Side-chain changes in a nanobody against a tRNA methyltransferase

The target was tRNA1(Val) (adenine(37)-N6)-methyltransferase from Oscillospiraceae, possibly a single domain of it: MKAERLEPLSRDYSVIVSQSHRFNTDTILLAAFSTPRAGELCADLGTGCGAIPLIWCARAKPRKIYALEIQEEACAMARRSVEYNRLSETVKVVHGDICEIKKYGLPAGEFGTVACNPPYKIDGTGIHNPSEALRVARHETACRFEDIAKAAAHLLRFGGRFFCCMRPERLCGAMLDLRNAGLEPKRLRFVQQRPNRPPFLFLLQANRGGKAGMTVDPVLFIEGSNGFSEEMQQIYGEYTLNKGASGK

The starting binder was a 124-residue nanobody: QVQLVESGGGLVQPGGSLRLSCAASGFTVRTSFMGWFRQDPGKEREFVAALSAGFSNAAYADSVKGRFTISRDNAKNTLYLQMNNPKPEDTAVYYCARLRWFFNDDMLEQADYWGQGTQVTVSS

The predicted pose of the binder on its target:
């Protein structure tokens, strides 16, 4: 039995995490970048432990969130987090494969916001983690980014928005896959440690049926003078940053 | 100006415990990604544990899961590694590091500031 713990995400919400099912900084950045508009139907494709849906609820007033996850253990954890936060009326965890999005009875063509934080590693070219859980997950990642783009396009209403984050070397391919699925790149933001370091992540928005023309946001710097930059502190939030001090 | 100073290393018996400390100056531990690494002579440094900025979310190498705990004391601006039930295989120089990013892969590449290291020897 793997150790689980309750991790505060905000003043109002906490998420259950484990070593195998947890969130990282990219999760926090994507959730902030993809904040839904009020009243929207939302989907988080590959929700993992369910952190993005909870952050969306803390930051906005979505009508309903469908959180899709292929791993049964992660779905069970995410459902417990949703129940703990009393969000069962708003967040529905769906055990399913993104590649088979049509099987789950989701209201196609009605979504205003869809997000996905896809795996970064490229099979056969990257460094393998010897962990059995990570090895199994890598072998089960048959769903490519072009499949994710098609699933998002299927869910989104005209003018609806898709959000993702990936490493910079994937940018050209990701934009091609999005456009081939009818999702036009509209907003790009690079993330880097500090001014003299190359970006290590991008955040990307694409719109179903969007017109050509993309905005490139100012770079998000992780580092400020004494740790996080001001913007990173705002994204993480006062409660989250102060909880570490009070909890220890 | 950034400095990381490890302490608390030494000799420990198998099954005992030892707590390593890393006093930081020039930056705030609370809002930084932090980690512990270790190195045997003639080998590359290897990841031991990492702690997310602001959160209690931590990652551990498989070899230390359930035995080691990473934590911080924000008032003292100090990172800790609690080493319970150490094994002879845990003998190494332990390094504190500041990480660029809390990431699942390639933690060694994420380290951009290092301490001087503290020796831990687990008697056989």

Numbering runs sequentially along each chain, not by an antibody scheme. All structures and binding outcomes here were computed, not measured.

The site combined loops, helices and strands, and all three of the binder's CDR loops reached it. CDR1 lay against the target's Phe228. CDR2 covered a largely hydrophobic patch including the target's Leu9, Phe23, Ile28 and Tyr236. CDR3 met more polar ground, from the target's Arg22 to Asp26 and around its Gln193, Arg194, Arg197 and Glu223. Each mutant was made from the running best, initially the starting design, and its replacements name binder residues.

The Asn57→Gly variant was predicted to lose affinity. In CDR2, Asn57 had hydrogen-bonded through its backbone to the target's Glu7 and through its side chain to the backbone of the target's Phe23. The mutant could not be placed reliably on the target. Glycine removes the amide and loosens the loop, and either effect may have mattered.

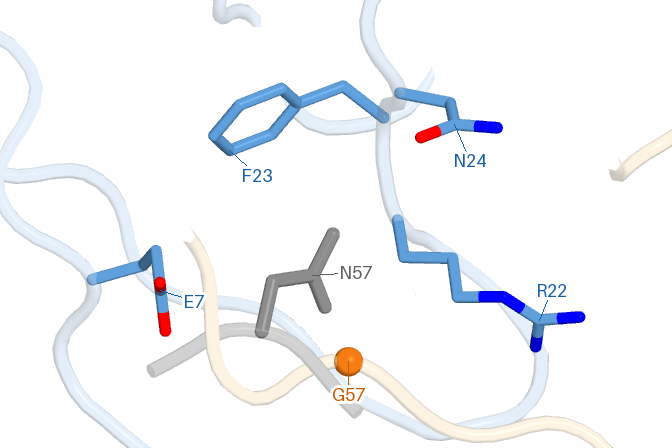
Asn57→Gly near the target's Glu7, Arg22, Phe23 and Asn24, with the old side chain in gray, the new residue in orange and target residues in blue. Only one of the repeated predictions is pictured each time, with dashes for its possible hydrogen bonds; only those that persist from model to model count as bonds in the text.

For Gly54→Arg/Ser56→Gly/Phe103→Tyr, predicted affinity diminished versus the running best. In CDR2, Gly54 had only grazed the target's Thr240, Leu241 and Gly244, while the backbone of Ser56 bonded to the target's Glu7. Phe103 in CDR3 had rested on the target's Tyr120. No dependable pose emerged, so the added charge, flexibility and hydroxyl could not be judged separately.

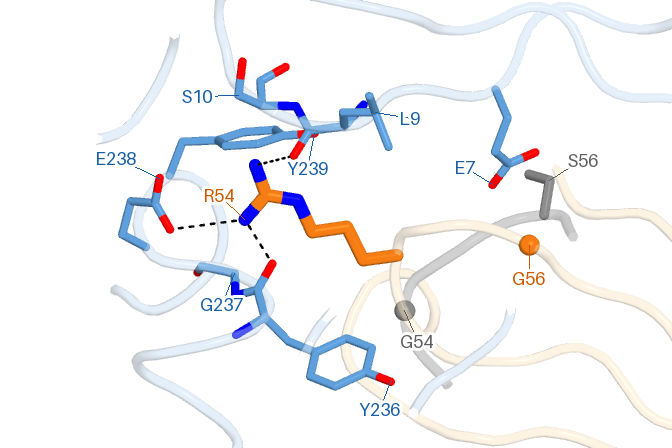
Gly54→Arg and Ser56→Gly near the target's Glu7, Leu9, Tyr236 and Glu238.

Consider Arg30→Phe/Ser52→Thr/Phe55→Met. Relative to the running best, modelled affinity was lowered. Arg30 in CDR1 had leaned on the target's Leu241, and Ser52 in CDR2 had brushed the target's Tyr236. Phe55 had sat among the target's Glu7, Leu9, Phe23, Ile28, Tyr236 and Thr240. Losing that well-surrounded ring was a plausible cause, but it was not tested alone and the mutant's pose was uncertain.

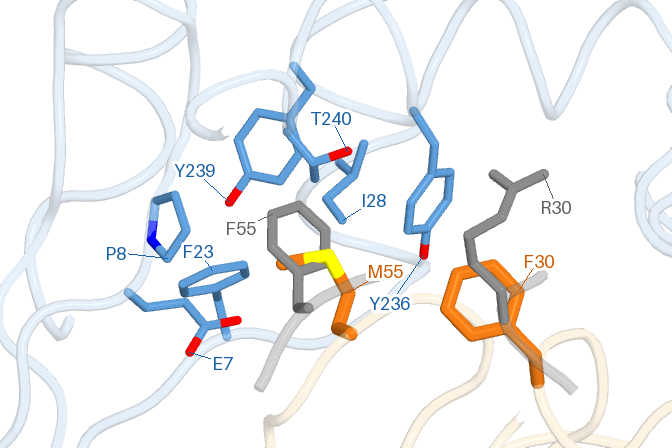
Phe55→Met and Arg30→Phe, with the target's Glu7, Phe23, Ile28 and Tyr236.

After Arg30→Glu, the interface was predicted to be less stable. This reversed the charge of the side chain that had lain against the target's Leu241, and no convincing complex resulted. Arginine's length or positive charge may have helped here, though the old contact alone did not explain the loss.

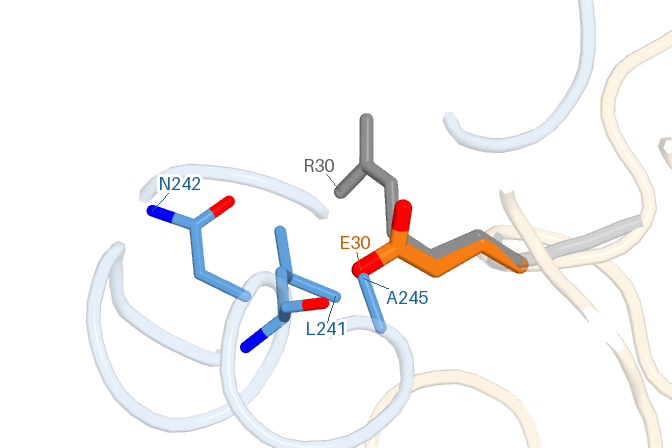
Arg30→Glu, laid onto the earlier design's pose, beside the target's Leu241, Asn242 and Ala245.

The Phe102→Ile variant kept its predicted affinity. At this CDR3 position, isoleucine lay against the target's Asn24 as phenylalanine had, suggesting that the contact did not require a ring. With no gain, the starting design remained the running best.

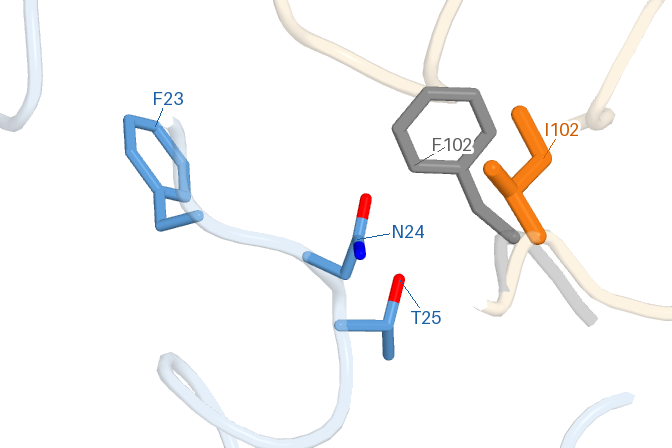
Phe102→Ile beside the target's Phe23, Asn24 and Thr25.

With Phe33→His/Gly54→Phe/Arg100→Leu, computed affinity diminished. Phe33 in CDR1 had contacted the target's Thr25 and Phe228, and Gly54 had made only glancing contact. Arg100 in CDR3 had lain on the target's Gln193, near the like charges of its Arg194 and Arg197. Any relief of that repulsion was evidently not enough, and without a trustworthy pose no single replacement could be blamed.

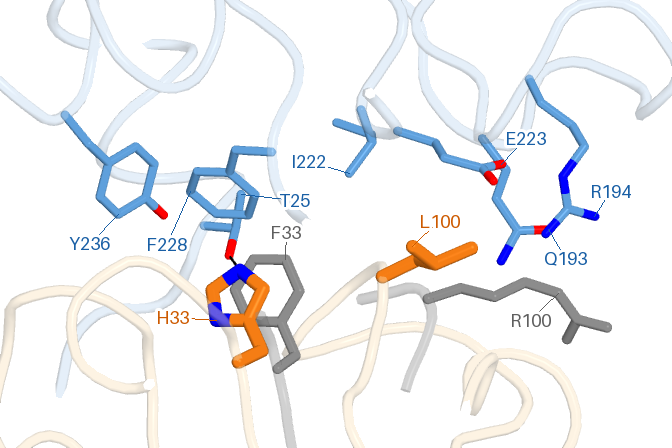
Phe33→His and Arg100→Leu, with the target's Thr25, Gln193, Arg194 and Phe228.

Consider Thr31→Arg/Phe55→Asn/Phe103→Trp. Predicted affinity was lowered. Thr31 in CDR1 had packed against the target's Phe228 and shared a backbone hydrogen bond with it, and Phe103 had touched the target's Tyr120. Asparagine is small and polar, probably a poor substitute for Phe55 in its hydrophobic patch. Again, however, the pose was unresolved and the replacements were confounded.

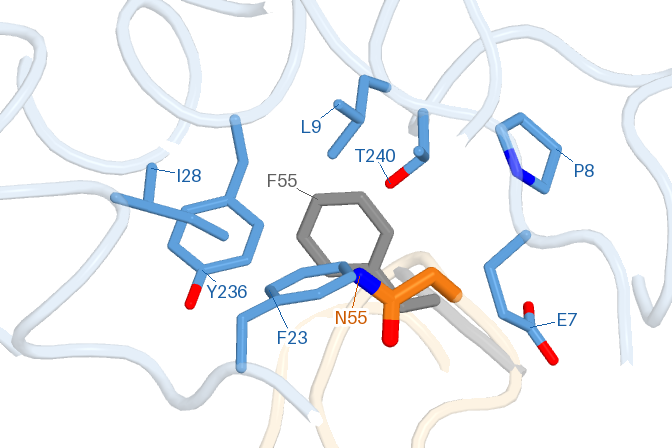
Phe55→Asn among the target's Glu7, Leu9, Phe23, Ile28 and Tyr236.

After Phe103→Met, the modelled interface was more stable. Where phenylalanine had met the target's Tyr120, methionine lay against its Asp26 and Phe200. A flexible, unbranched chain could probably settle where a rigid ring could not. Elsewhere, the binder's Asp112 gained a hydrogen bond to the target's Gln193, and its Asn74 lost one to the backbone of the target's Gly244. This mutant became the running best.

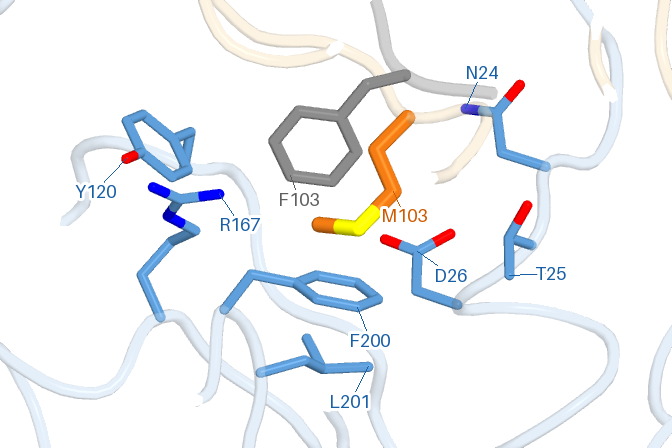
Phe103→Met, with the target's Asp26, Tyr120 and Phe200.

The Ser52→Glu variant was predicted to keep its affinity. Serine had no lasting target contact in the running best, whereas glutamate both packed against the target's Tyr236 and hydrogen-bonded to it. The cost of stripping water from a carboxylate may have cancelled the benefit. The replacement was not kept.

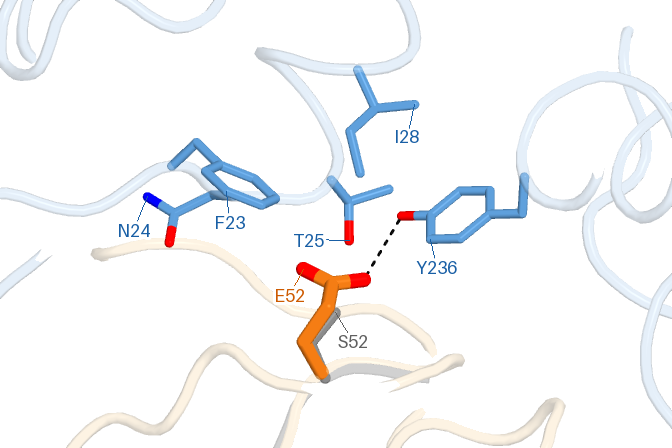
Ser52→Glu near the target's Phe23, Thr25 and Tyr236.

With Gly54→Met, predicted affinity improved greatly over the running best. Glycine had just skimmed the target's Thr240 and Leu241, but methionine packed against its Phe228 and Tyr236. Sulfur-containing chains sit well on aromatic rings, and this one probably filled unused space. The binder's Arg30 lost its packing and hydrogen bond with the target's Leu241, apparently an affordable price. Arginine and phenylalanine had appeared at position 54 only alongside other replacements, so their own fit remained unknown. Met54 was carried forward.

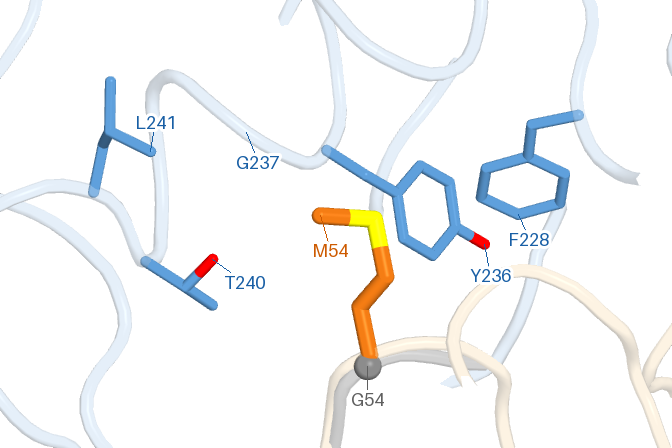
Gly54→Met, with the target's Phe228, Tyr236, Thr240 and Leu241.

Consider Trp101→Tyr/Met107→Trp/Asp112→Tyr, all in CDR3. Modelled affinity was raised. Tyr101 kept tryptophan's contact with the target's Phe200, also touched its Thr25 and hydrogen-bonded to its Arg167. Trp107 brushed the target's Arg22, where methionine had made no regular contact.

Asp112 had bonded to the target's Gln193 and formed salt bridges with its Arg194 and Arg197, but had also sat near its negative Glu223. Tyr112 gave up those interactions for a hydrogen bond to Glu223, possibly benefiting from the removal of repulsion. The binder's Phe27 gained contact with the target's Asn226, while its Asn104 lost a bond to the target's Asn24. All three replacements entered the running best, with the credit undivided.

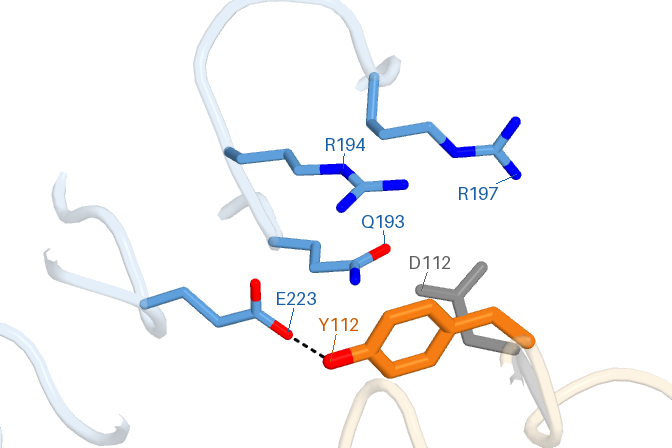
Asp112→Tyr, with the target's Gln193, Arg194, Arg197 and Glu223.

After Ser52→Asp/Ser56→Val/Arg100→Ala, the interface was predicted to be about as stable as before. Asp52 only grazed the target's Phe23 and Tyr236, much as serine had grazed Tyr236. Val56 preserved the bond to the target's Glu7, which came from the binder's backbone. Ala100 still touched the target's Gln193 but lost both arginine's hydrogen bond to it and the repulsion from the target's Arg197, perhaps an even trade. None was kept.

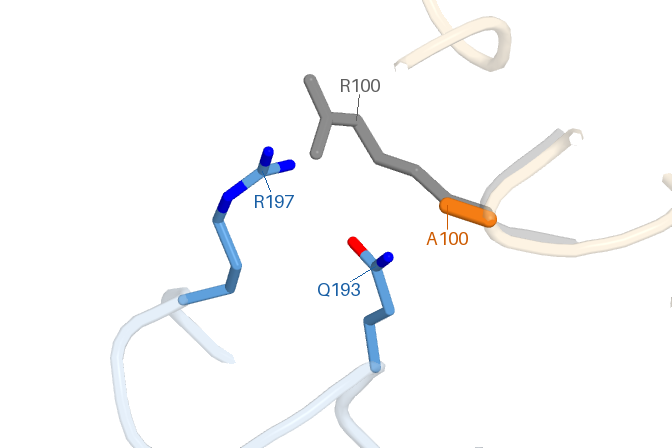
Arg100→Ala beside the target's Gln193 and Arg197.

The Ser32→Ala/Ser56→Arg/Phe102→Ser variant suffered a large loss of predicted affinity. In CDR1, Ala32 lost serine's light contact with the target's Asn226 and Gly227. Arg56 retained the backbone bond to the target's Glu7 but pressed a positive charge against its Arg5. Ser102 kept the backbone bonds that Phe102 by then made to the target's Thr25, but no longer covered its Asn24.

The binder's Phe27 and Thr31 also lost contact with the target's Asn226 and Gln233, respectively, although its Ala59 now met the target's Arg22. Since valine at 56 and isoleucine at 102 had been tolerated, repulsion and lost packing were reasonable suspects, though neither was isolated. The mutant was dropped.

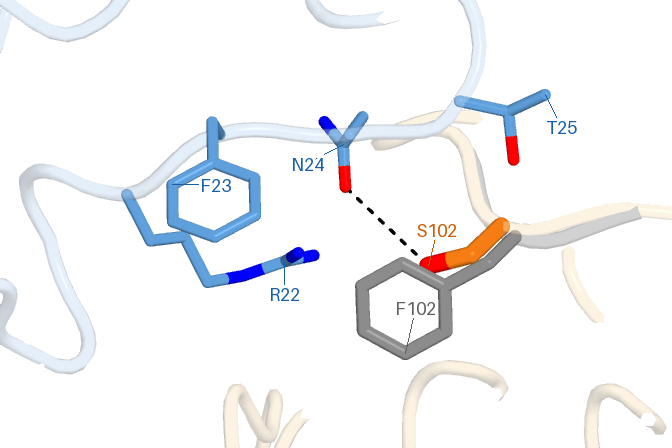
Phe102→Ser beside the target's Arg22, Phe23, Asn24 and Thr25.

With Phe33→Tyr, computed affinity was retained. The ring still lay against the target's Ile222, Phe228 and Tyr236, now also touched its Thr25, and hydrogen-bonded through the new hydroxyl to Thr25 and Tyr236. Those bonds may merely have replaced bonds to water. Phe33 stayed.

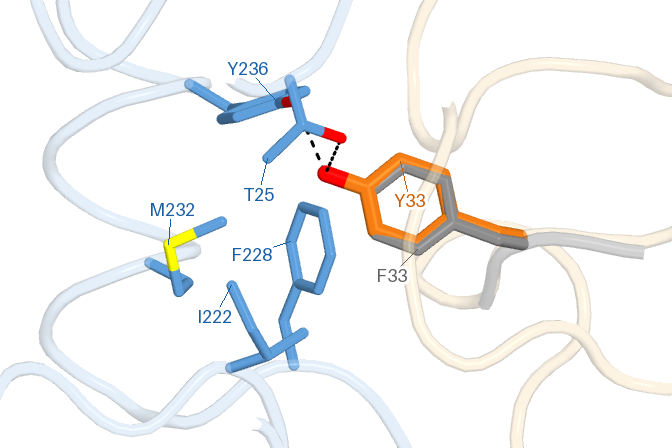
Phe33→Tyr among the target's Thr25, Ile222, Phe228 and Tyr236.

Consider Gly26→Val. Predicted affinity was neither raised nor lowered. Both residues sat at the fringe of the interface in CDR1, scarcely reaching the target's Asn226. A salt bridge between the binder's Arg98 and the target's Glu223 disappeared without evident cost. The running best was unchanged.

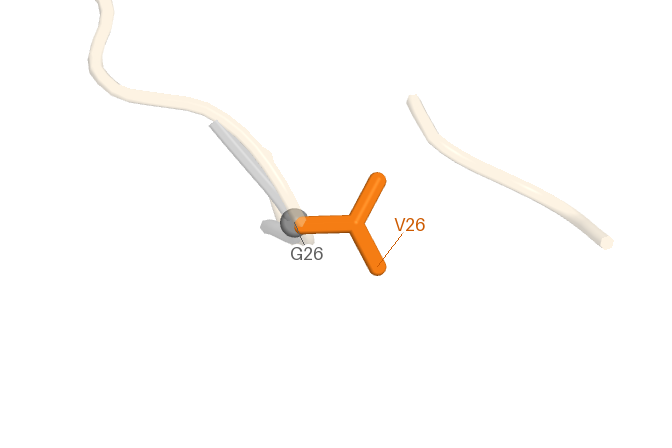
Gly26→Val, with no target residue close enough to be drawn.

After Met103→Thr/Asp106→Gly/Tyr112→Ser in CDR3, the modelled interface was less stable. Thr103 gave up methionine's packing on the target's Thr25, Asp26 and Phe200 and only brushed its Arg22 and Asn24. Ser112 lost the bond to the target's Glu223, and position 106 had no persistent contact before or after.

Nearby, the binder's Asn104 lost a hydrogen bond to the target's Arg22, and its Asp105 a salt bridge with the target's Arg167. The binder's Tyr101 gained bonds to the target's Asp26, and its Arg100 bonded to the target's Gln193 through the backbone instead. Shorter side chains probably left the loop less well seated, although the new glycine may also have contributed. None was kept.

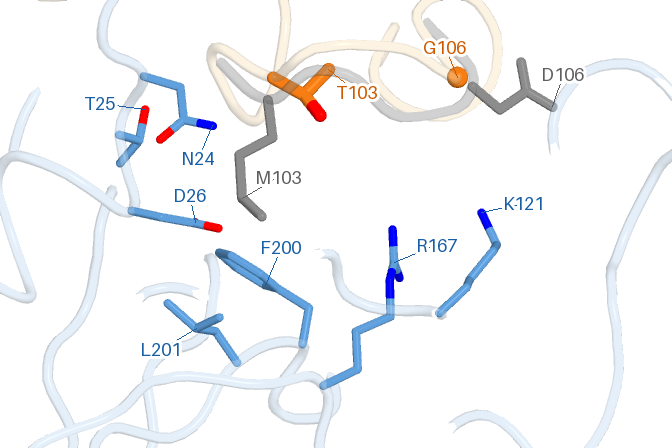
Met103→Thr and Asp106→Gly, with the target's Thr25, Asp26, Arg167 and Phe200.

The best design overall carried Gly54→Met/Trp101→Tyr/Phe103→Met/Met107→Trp/Asp112→Tyr. It had a confidently modelled interface and was predicted to bind far better than the start.

Its sequence was: QVQLVESGGGLVQPGGSLRLSCAASGFTVRTSFMGWFRQDPGKEREFVAALSAMFSNAAYADSVKGRFTISRDNAKNTLYLQMNNPKPEDTAVYYCARLRYFMNDDWLEQAYYWGQGTQVTVSS

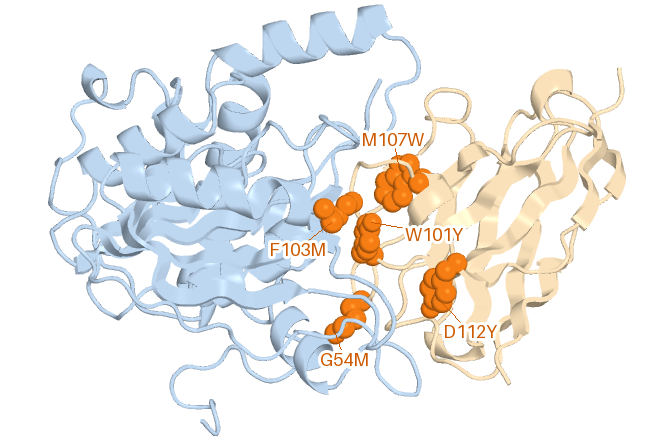
The whole final complex, with the target in pale blue, the binder in pale orange and side chains differing from the start as orange spheres.

For this target, the predictions most clearly favored flexible hydrophobic side chains at two binder positions: Met54 against the target's Phe228 and Tyr236, and Met103 against its Thr25, Asp26 and Phe200. They supported keeping Asn57 for its bond to the backbone of the target's Phe23, and Arg30, which finally paired with the target's Glu238. Phe55 in the hydrophobic patch and Thr31 on the target's Phe228 also looked worth keeping, on less direct evidence. Either phenylalanine or tyrosine served at 33, and phenylalanine or isoleucine at 102. Tyr101 and Tyr112, bonding to the target's Arg167 and Glu223, were favored as a group with Trp107.

The predictions argued against glycine at binder position 57 and glutamate at 30. More tentatively, they disfavored a positive charge at 56 beside the target's Arg5, and small polar residues at 55, 102, 103 and 112. Extra hydrogen bonds from 33 or 52 brought no predicted gain, whereas well-fitted packing against the target's aromatic residues did.